# Substitutions in a nanobody against a bacterial relaxase domain

The starting design was a 125-residue nanobody (VHH) modelled against a helical surface of a bacterial relaxase/mobilization nuclease domain protein. Structures and binding effects throughout are computational predictions, not measurements.

Target: MILTALPFLPFLEQNAHRAAEQTATVPEYPRNIRERLQGKKAVQTTPEKDGIQRMVDRAAKRAEGKGAGYDCWAAVHNLKQMAATVAAYGQYGYSPEELDAALVSANADLQDSTAKLKALDAAIREKKELQTQVLAYAKTKPARDGLKAQKTEKARSAYRERHESDFIIADAATRYFRAHGVSKLPSHKALQAEIERLTAEKNAHYNEYREKKARVKELHTVKSNLSQILQGEKDREKKHEHER

Starting design: QVQLVESGGGVVQPGRSLRLSCAASGSTSGILRMGWYRQAPGKQRELVASIGTSSGYTNYADSVKGRFTISRDNSKNTMYLQMNSLKPEDTAVYYCYADARRSGSRYLLLGRLYWGQGTQVTVSS

The predicted pose of the binder on its target:
């Protein structure tokens, strides 16, 4: 799809120029500086407030029964989003193929971040489960030591019955360790440190995930808006040709 | 601004290998992802492989999985595509690309794509 609707080029160029001037005058902080200044506070969002929003399909909304007041708002909204879209598109110099390539690239990065976060979540969950089993097993040590102190098979059987709940817990923990290949029990301190390390790693990746997700959303919005703008240009060209 | 220079193209017999290189220069610190597209005569440009500059995460087209390997040299801002078991269907102009964060833009999350001039790969007997 090519942006070739010449009758509307002055309008598009005027709005792109105005929006580009607004973009050029807005301070833009380097990503690492902003992250250093904002540190540990909030999850990173897009650098600008609202960003580019989707244009409204006014014909579809009229068909849904929306009235003239809504349509007036939608007309103004669409002009604002058209100007922002054209400015962003002009600043990047994308052809339609390059916009699609940018989306493919951004989605690949988002998929990688999503998979990494899911793997970190699974690892944390697994370490917390192991920590729970290690603690439960440790609480049964008096019963396990007491069983070793029994001198006859009869005394051991009686001891197990008196402490049945402890041995049920110990046996369940042992099955868990065996099923998960745990031959040497790690200390609670070592598990807690690993959980904290994995959690810190997850938190560090979460900001990158949010930025990648926002980029994908922004590129999709620009593509959707451009398609609507170009369709409007085609419709105006057909009408102009018939009036000749 | 980012400049990309490809090398390593040529004519080879089916089943042979080639290694493409792409050297990036200029404002390279903003590069998020690098990769290769290819375009055969009469066809649209298609993604071959890409790699993230921070994560090293790779993405491959199904038609090249298991045969092609993308990699990056951390010290040289150079990306490589090792192409093994080449087939006549791999004949195309191969374009290096870089997806770079655009400095000074209100839309910091949108990038800019940079393209090399392309290098011809021809697989024929």
């Amino acid at each position: 799809m090519i942006l070739t609707a010449l009758p509307f080029l002055p309008f598009l160029e005027q709005n792109a120029h105005r929006a580009a001037e607004q973009t050029a005058t807005v301070p833009e902080y380097p990503r690492n500086i902003r992250e250093r200044l904002q540190g540990k506070k909030a999850v990173q969002t897009t650098p600008e407030k609202d960003g580019i929003q989707r244009m409204v399909d006014r014909a579809a909304k009229r068909a849904e029964g929306k009235g003239a007041g809504y349509d007036c708002w939608a007309a103004v909204h669409n002009l604002k989003q058209m100007a922002a879209t054209v400015a962003a598109y002009g600043q990047y110099g994308y052809s339609p193929e390059e916009l699609d390539a940018a989306l493919v690239s951004a989605n690949a990065d988002l998929q990688d971040s999503t998979a990494k976060l899911k793997a970190l979540d699974a690892a944390i969950r697994e370490k917390k489960e192991l920590q729970t089993q290690v603690l439960a097993y440790a609480k049964t040590k008096p019963a396990r030591d007491g069983l070793k102190a029994q001198k006859t098979e009869k005394a051991r059987s009686a001891y197990r019955e008196r402490h049945e709940s402890d041995f049920i817990i110990a046996d369940a923990a042992t099955r868990y360790f065996r099923a998960h290949g745990v031959s040497k029990l790690p200390s609670h301190k070592a598990l807690q440190a690993e959980i904290e390390r994995l959690t810190a790693e997850k938190n560090a990746h979460y900001n990158e995930y949010r930025e990648k997700k926002a980029r994908v959303k922004e590129l999709h919005t620009v593509k959707s808006n451009l398609s609507q703008i170009l369709q409007g240009e085609k419709d105006r060209e057909k009408k102009h040709e018939h009036e000749r | 601004q980012v400049q990309l220079v490809e090398s390593g193209g040529g004519v080879v017999q089916p089943g042979r290998s080639l290694r493409l290189s792409c050297a990036a220069s200029g404002s390279t610190s903003g590069i998020l992802r690098m990769g290769w597209y290819r375009q055969a005569p009469g066809k649209q440009r298609e993604l071959v492989a890409s790699i993230g500059t921070s994560s090293g995460y790779t993405n491959y087209a199904d038609s090249v999985k298991g045969r092609f390997t993308i990699s990056r040299d951390n010290s040289k801002n150079t990306m490589y595509l090792q192409m093994n078991s080449l087939k006549p269907e791999d004949t195309a102009v191969y374009y290096c690309y870089a997806d770079a964060r655009r400095s000074g833009s209100r839309y910091l999350l949108l990038g800019r794509l940079y393209w090399g001039q392309g290098t011809q790969v021809t697989v024929s007997s």

Residues are numbered sequentially along each chain, not by an antibody scheme. CDR3 made most of the contacts: Y107 lay against target I52, A88 and Y92, while L109 and L110 packed along the helix bearing target R215 and E218. Binder L113 and framework residues Y37 and W115 gathered around target A101. In CDR1, R33 formed a salt bridge with target D109, and in CDR2, S55 and Y57 met target D112.

## 1. R102→L

Binder R102, in CDR3, packed against target Q91 and Y92 and hydrogen-bonded to the Q91 backbone. The R102→L mutant was predicted to bind about as tightly as the starting design, which remained the working design. Leucine only grazed Y92, but binder L109 gained contact with target E218. The arginine's hydrogen bond appeared dispensable.

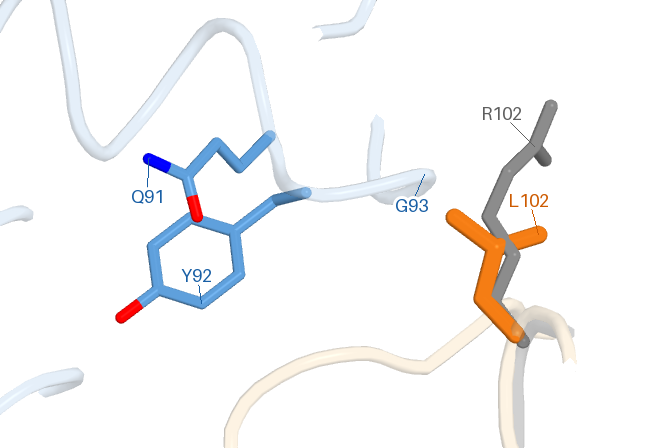
R102→L near target Q91 and Y92, with the old binder overlaid on the new pose (old side chain gray, new orange, target residues blue). These views use one predicted model apiece and draw its polar contacts as dashes; some don't hold up in repeat predictions, and the text doesn't count them.

## 2. R101→S

The neighbouring binder residue, R101, only brushed target E211. Predicted binding was essentially unaffected by R101→S, and the substitution was not kept. Serine made no stable contact, and the binder shifted, losing hydrogen bonds to target Q91, Y92 and E218. The contacts do not explain why these losses cost so little.

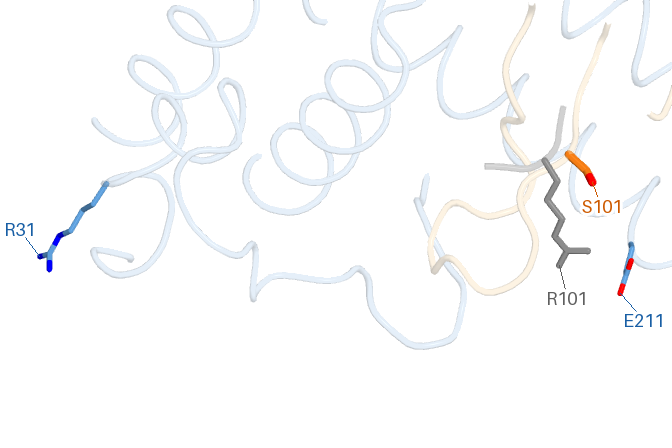
R101→S with target R31 and E211.

## 3. D99→H

Binder D99, in CDR3, hydrogen-bonded to target S105 and formed a salt bridge with target R215. Bearing D99→H, the binder was predicted to bind more strongly, and this mutant became the working design.

Histidine gave up the salt bridge but kept the bond to S105 and added one to target Y94. In the shifted pose, binder R33 paired with target D112, and binder L110 reached target Y94 and R215. A larger ring able to donate and accept hydrogen bonds may bridge this site better than a short carboxylate.

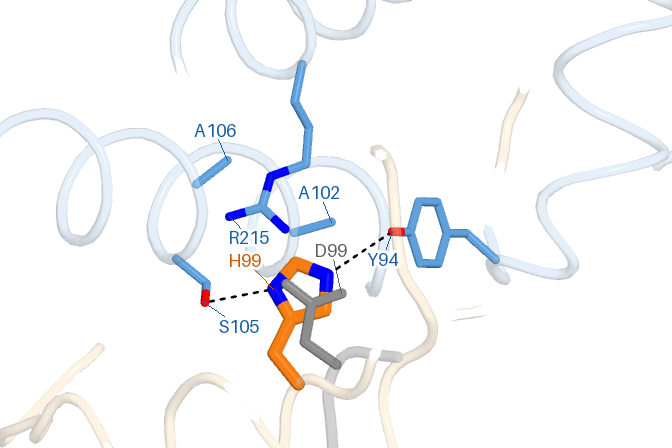
D99→H among target Y94, S105 and R215.

## 4. Y57→Q/Y97→D/R106→Q

Binder Y57 packed against target D112 and A115. In CDR3, Y97 lightly touched target S105, and R106 had no lasting contact. With all three substitutions introduced, predicted affinity fell sharply, and the mutant was set aside. It could not be placed reliably on the target. An aspartate replacing the aromatic ring at the base of CDR3 may have unsettled the loop, but no substitution was isolated.

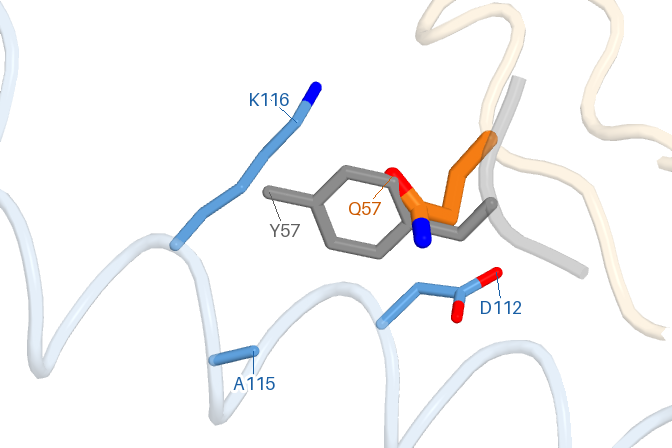
Y57→Q with target D112, A115 and K116.

## 5. L113→I

Binder L113, late in CDR3, packed against target Y94, E98, A101 and A102. Set against the working design, L113→I was inferior in predicted binding and was not kept. Isoleucine retained the alanine contacts but lost Y94 and E98, and packing by binder Y107, L109 and L110 also thinned. Branching closer to the backbone probably shortened its reach in this pose.

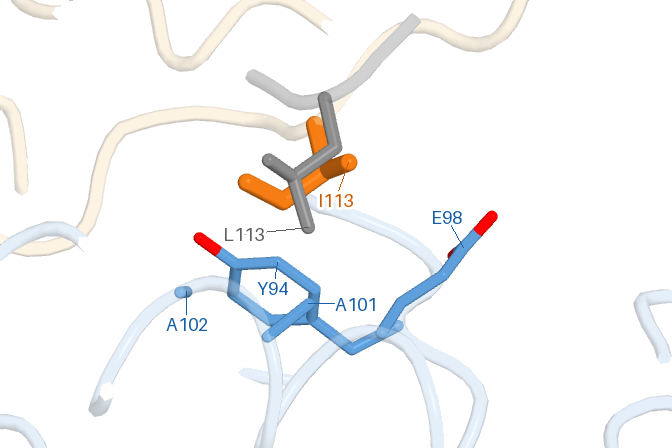
L113→I against target Y94, E98, A101 and A102.

## 6. Y57→G/Y97→R

This mutant removed the ring of binder Y57 from target D112 and A115 and placed arginine at binder position 97, near target S105. Predicted binding was severely impaired, and the working design stood. Again no reliable pose emerged. Both this mutant and mutant 4 put a charge at position 97, but both also replaced Y57, so the cause remained open.

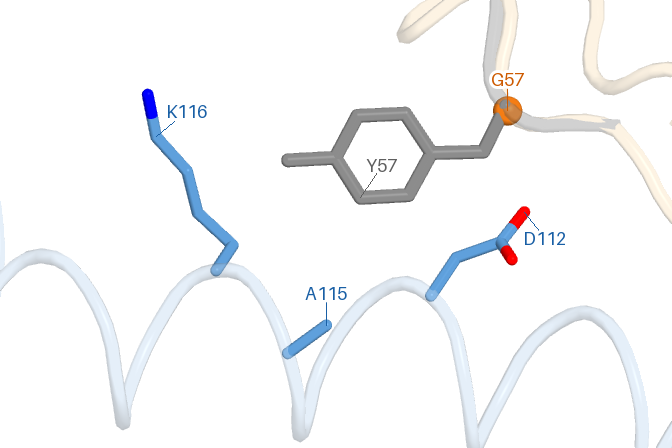
Y57→G near target D112, A115 and K116, with the mutant overlaid on the earlier design's pose.

## 7. Y97→H/R102→P

Binder Y97 lay at the edge of target S105, while R102 now hydrogen-bonded to the backbone of target Q91 and Y92. The mutant was predicted to bind less tightly than the working design and was dropped.

Histidine only skimmed target A101, and proline only skimmed Y92. The pose moved, taking binder Y37 off A101 and binder Y107 off Q91 and Y92. Since leucine had been tolerated at 102, proline's backbone constraint or the more polar ring at 97 seemed likelier causes than loss of the arginine.

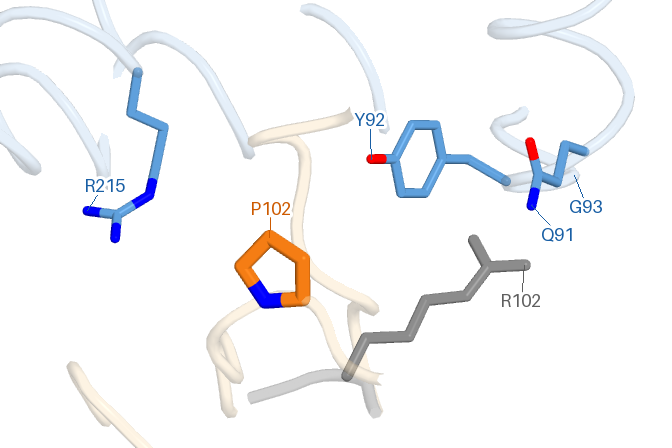
R102→P with target Q91, Y92 and R215.

## 8. Y57→G/Y97→F/L113→I

These substitutions replaced binder Y57 at target D112 and A115, Y97 near target S105, and L113 on the patch around target A101. Predicted binding improved, and all three entered the working design.

G57 scarcely reached D112, F97 had no persistent contact, and I113 held A101 and A102. The binder resettled, with L32 packing against target R215 and R33 against S105, although binder R101 approached the like-charged R215. None of the three can be credited alone. Still, glycine at 57 was evidently tolerable, which pointed to arginine at 97 as the problem in mutant 6. The cost of L113→I apparently depended on its context.

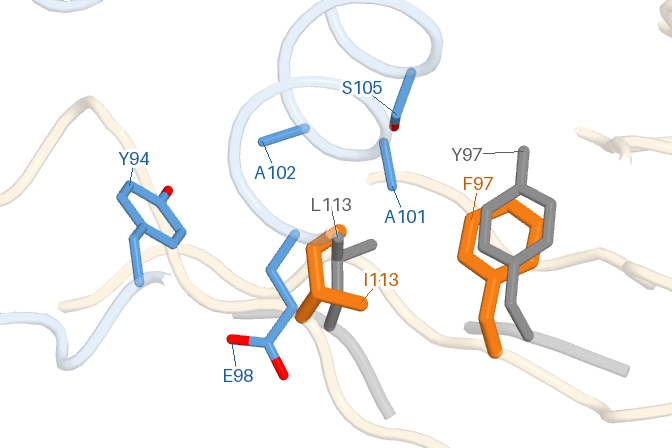
L113→I and Y97→F near target E98, A101, A102 and S105.

## 9. L32→V/S55→R/Y107→R

Binder L32 packed against target R215, S55 hydrogen-bonded to target D112, and Y107 covered target I52 and A88. Bearing these substitutions, the binder was expected to bind less strongly, and they were discarded.

V32 and R107 made no lasting contacts. R55 formed a salt bridge with target E208 but lay near the positive target K116, and the pose shifted. The new ion pair probably could not repay the lost nonpolar packing, though the individual effects were not separated.

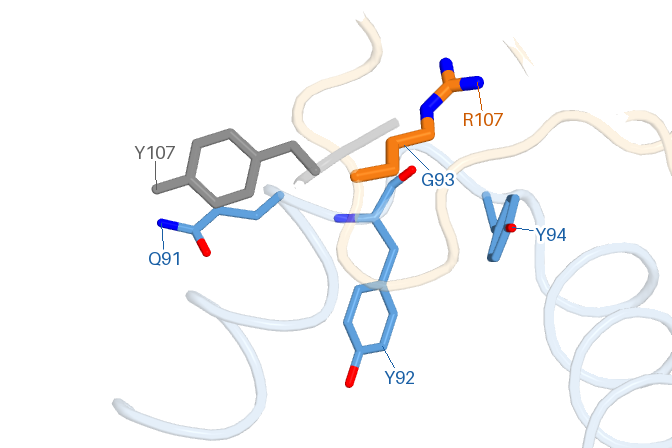
Y107→R near target Q91, Y92 and Y94, with the old binder overlaid on the new pose.

## 10. S54→A/G57→I

In CDR2, binder S54 lightly touched target E208 and K212, and G57 just reached target D112. With S54→A/G57→I introduced, computed affinity fell steeply, and neither substitution was kept. No dependable pose was found. Tyrosine had fitted at 57 earlier, so bulk alone was an unlikely explanation. Isoleucine's branching may have strained the loop, or the serine hydroxyl may have mattered.

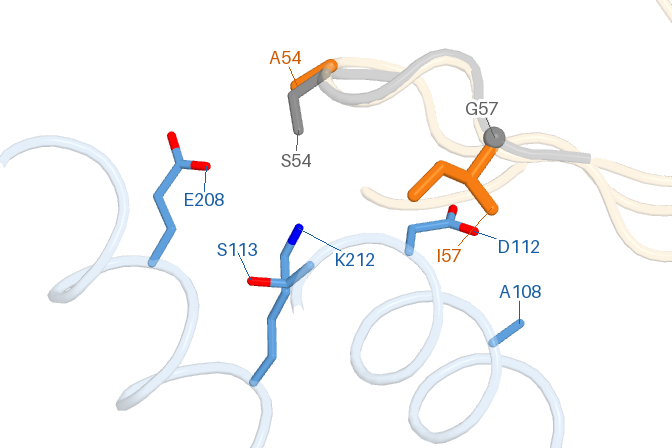
G57→I and S54→A near target D112, E208 and K212, with the mutant overlaid on the earlier design's pose.

## 11. T58→Y/I113→L

Binder T58, in CDR2, grazed target D112, and I113 packed against target A101 and A102. Compared with the working design, the mutant's predicted binding was inferior, so it was not adopted.

Y58 added no real contact. The restored leucine regained target E98, binder H99 hydrogen-bonded to target R215, and binder R101 no longer crowded that arginine. These apparently favourable changes do not account for the outcome, and the decline cannot be assigned to either substitution.

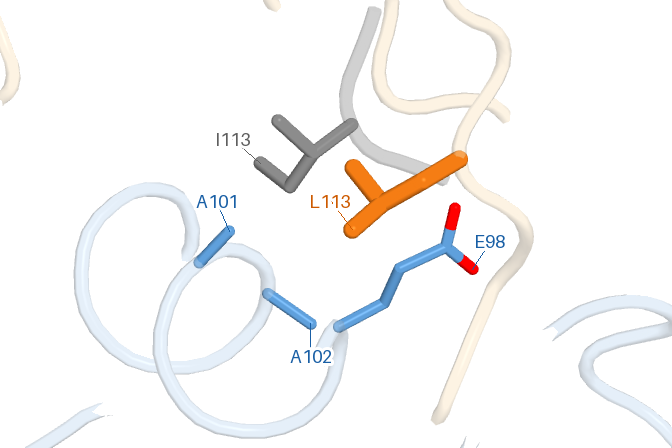
I113→L against target E98, A101 and A102.

## 12. S54→Y/L110→V

Binder S54 sat at the margin near target E208 and K212, whereas L110 packed among target Y92, Y94, E218, L219 and V222. Predicted binding was about unchanged, and the working design was retained.

Y54 found no stable partner. V110 lost packing with Y94 and V222 but kept the rest, along with its backbone bond to Y94, suggesting that a smaller aliphatic side chain could serve. Tolerance of tyrosine at 54 also made G57→I the stronger suspect in mutant 10.

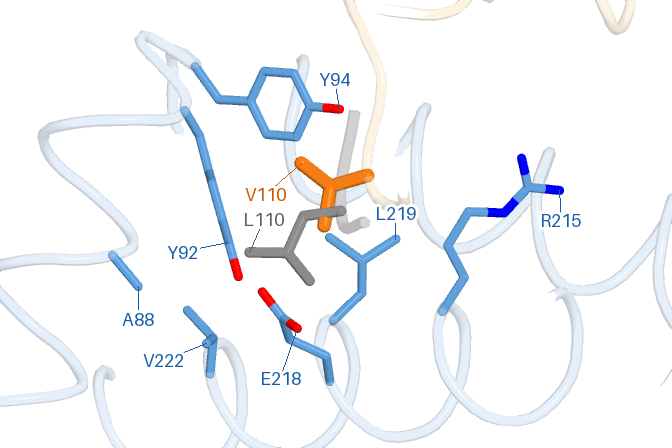
L110→V among target Y92, Y94, E218, L219 and V222.

## 13. L32→I/L108→S

Binder L32 rested against target R215, and L108, in CDR3, packed against target Y92 and bonded to it through the backbone. The mutant was predicted to bind about as tightly as the working design and was not carried forward. I32 preserved the R215 contact. S108 lost the packing but kept the backbone bond, so the leucine side chain probably contributed little.

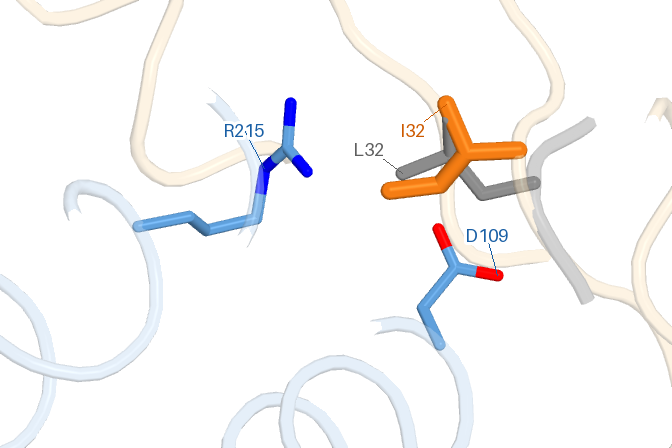
L32→I with target D109 and R215.

## 14. Y107→F/L108→S

Binder Y107 packed against target I52 and A88, and both it and L108 made backbone hydrogen bonds to target Y92. Predicted binding improved with Y107→F/L108→S, which became the working design.

F107 extended its packing to target A87, while S108 no longer held the target. Binder G111 traded its backbone bond to target Y94 for bonds to Q91 and Y92. Removing the hydroxyl plausibly suited the nonpolar isoleucine and alanine patch. The near-neutral result of mutant 13 also pointed toward Y107→F, although it was never tested alone.

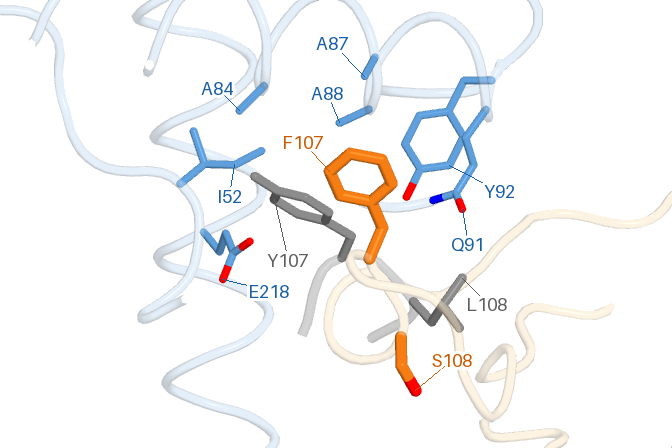
Y107→F and L108→S near target I52, A87, A88 and Y92.

## 15. G111→L

Binder G111 hydrogen-bonded through its backbone to target Q91 and Y92. Bearing G111→L, the binder was predicted to bind less strongly, and glycine was retained.

Leucine packed against target R215, and its backbone bond reverted to target Y94. As the pose shifted, binder L32 left R215, H99 left target A102 and F107 left target I52. Glycine's small size and flexibility probably allowed a loop shape that leucine could not match.

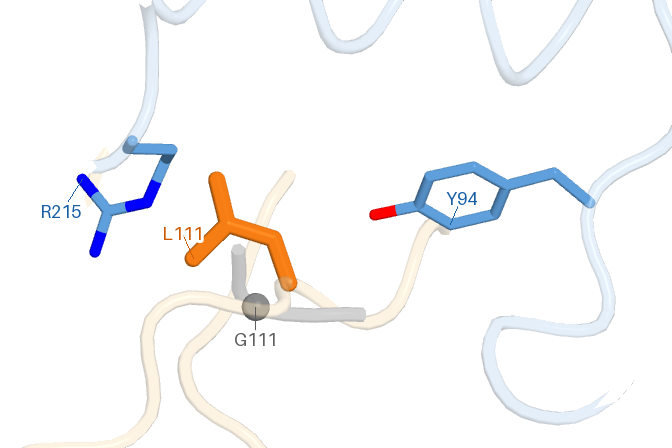
G111→L with target Y94 and R215.

## 16. R106→N/L109→F

Binder R106 just touched target A84. L109 packed against target A214, R215 and E218, with a backbone hydrogen bond to R215. With R106→N/L109→F introduced, predicted affinity fell, and the mutant was not kept.

N106 had no stable contact, and F109 retained only E218. Binder L110 gained some packing, but F107 lost target A87 and G111 lost its bonds to target Q91 and Y92. The rigid ring probably fitted this helix less well than leucine, though R106→N may have contributed.

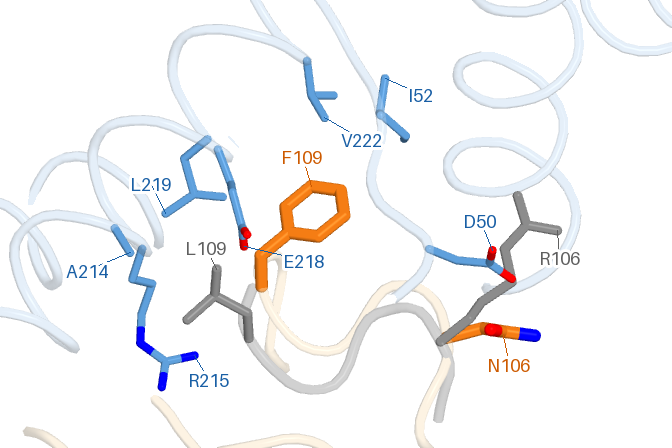
L109→F and R106→N, with target residues including A214, R215 and E218.

## The final design and what the target favours

The best design was mutant 14, carrying Y57→G/Y97→F/D99→H/Y107→F/L108→S/L113→I. It was predicted to bind far better than the starting design, with a confidently modelled interface.

Final design: QVQLVESGGGVVQPGRSLRLSCAASGSTSGILRMGWYRQAPGKQRELVASIGTSSGGTNYADSVKGRFTISRDNSKNTMYLQMNSLKPEDTAVYYCFAHARRSGSRFSLLGRIYWGQGTQVTVSS

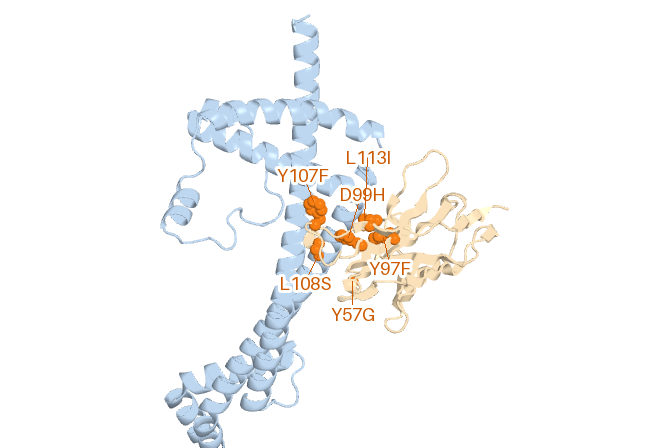
The final complex, with the target pale blue, the binder pale orange and side chains differing from the start as orange spheres.

The predictions favour an interface carried by CDR3. They favour phenylalanine at binder 107 against target I52, A87 and A88, leucine at 109 along target A214 to E218, and leucine or valine at 110 against target E218 and L219. Glycine at 111 suits the backbone bonds to target Q91 and Y92, and histidine at 99 is preferred to aspartate beside target S105.

An aliphatic residue at binder 113 covers target A101 and A102, flanked by Y37 and W115, with the choice of leucine or isoleucine depending on context. Leucine or isoleucine at binder 32 meets target R215. Binder R33 and S55 supply polar partners for the acidic target D109 and D112. Binder positions 101, 102 and 108 appear more permissive.

The predictions most clearly disfavour aspartate at binder 99 and leucine at 111, each compared singly. Evidence from combined substitutions also argues against a charge at 97, isoleucine at 57, proline at 102, arginine at 107 and phenylalanine at 109.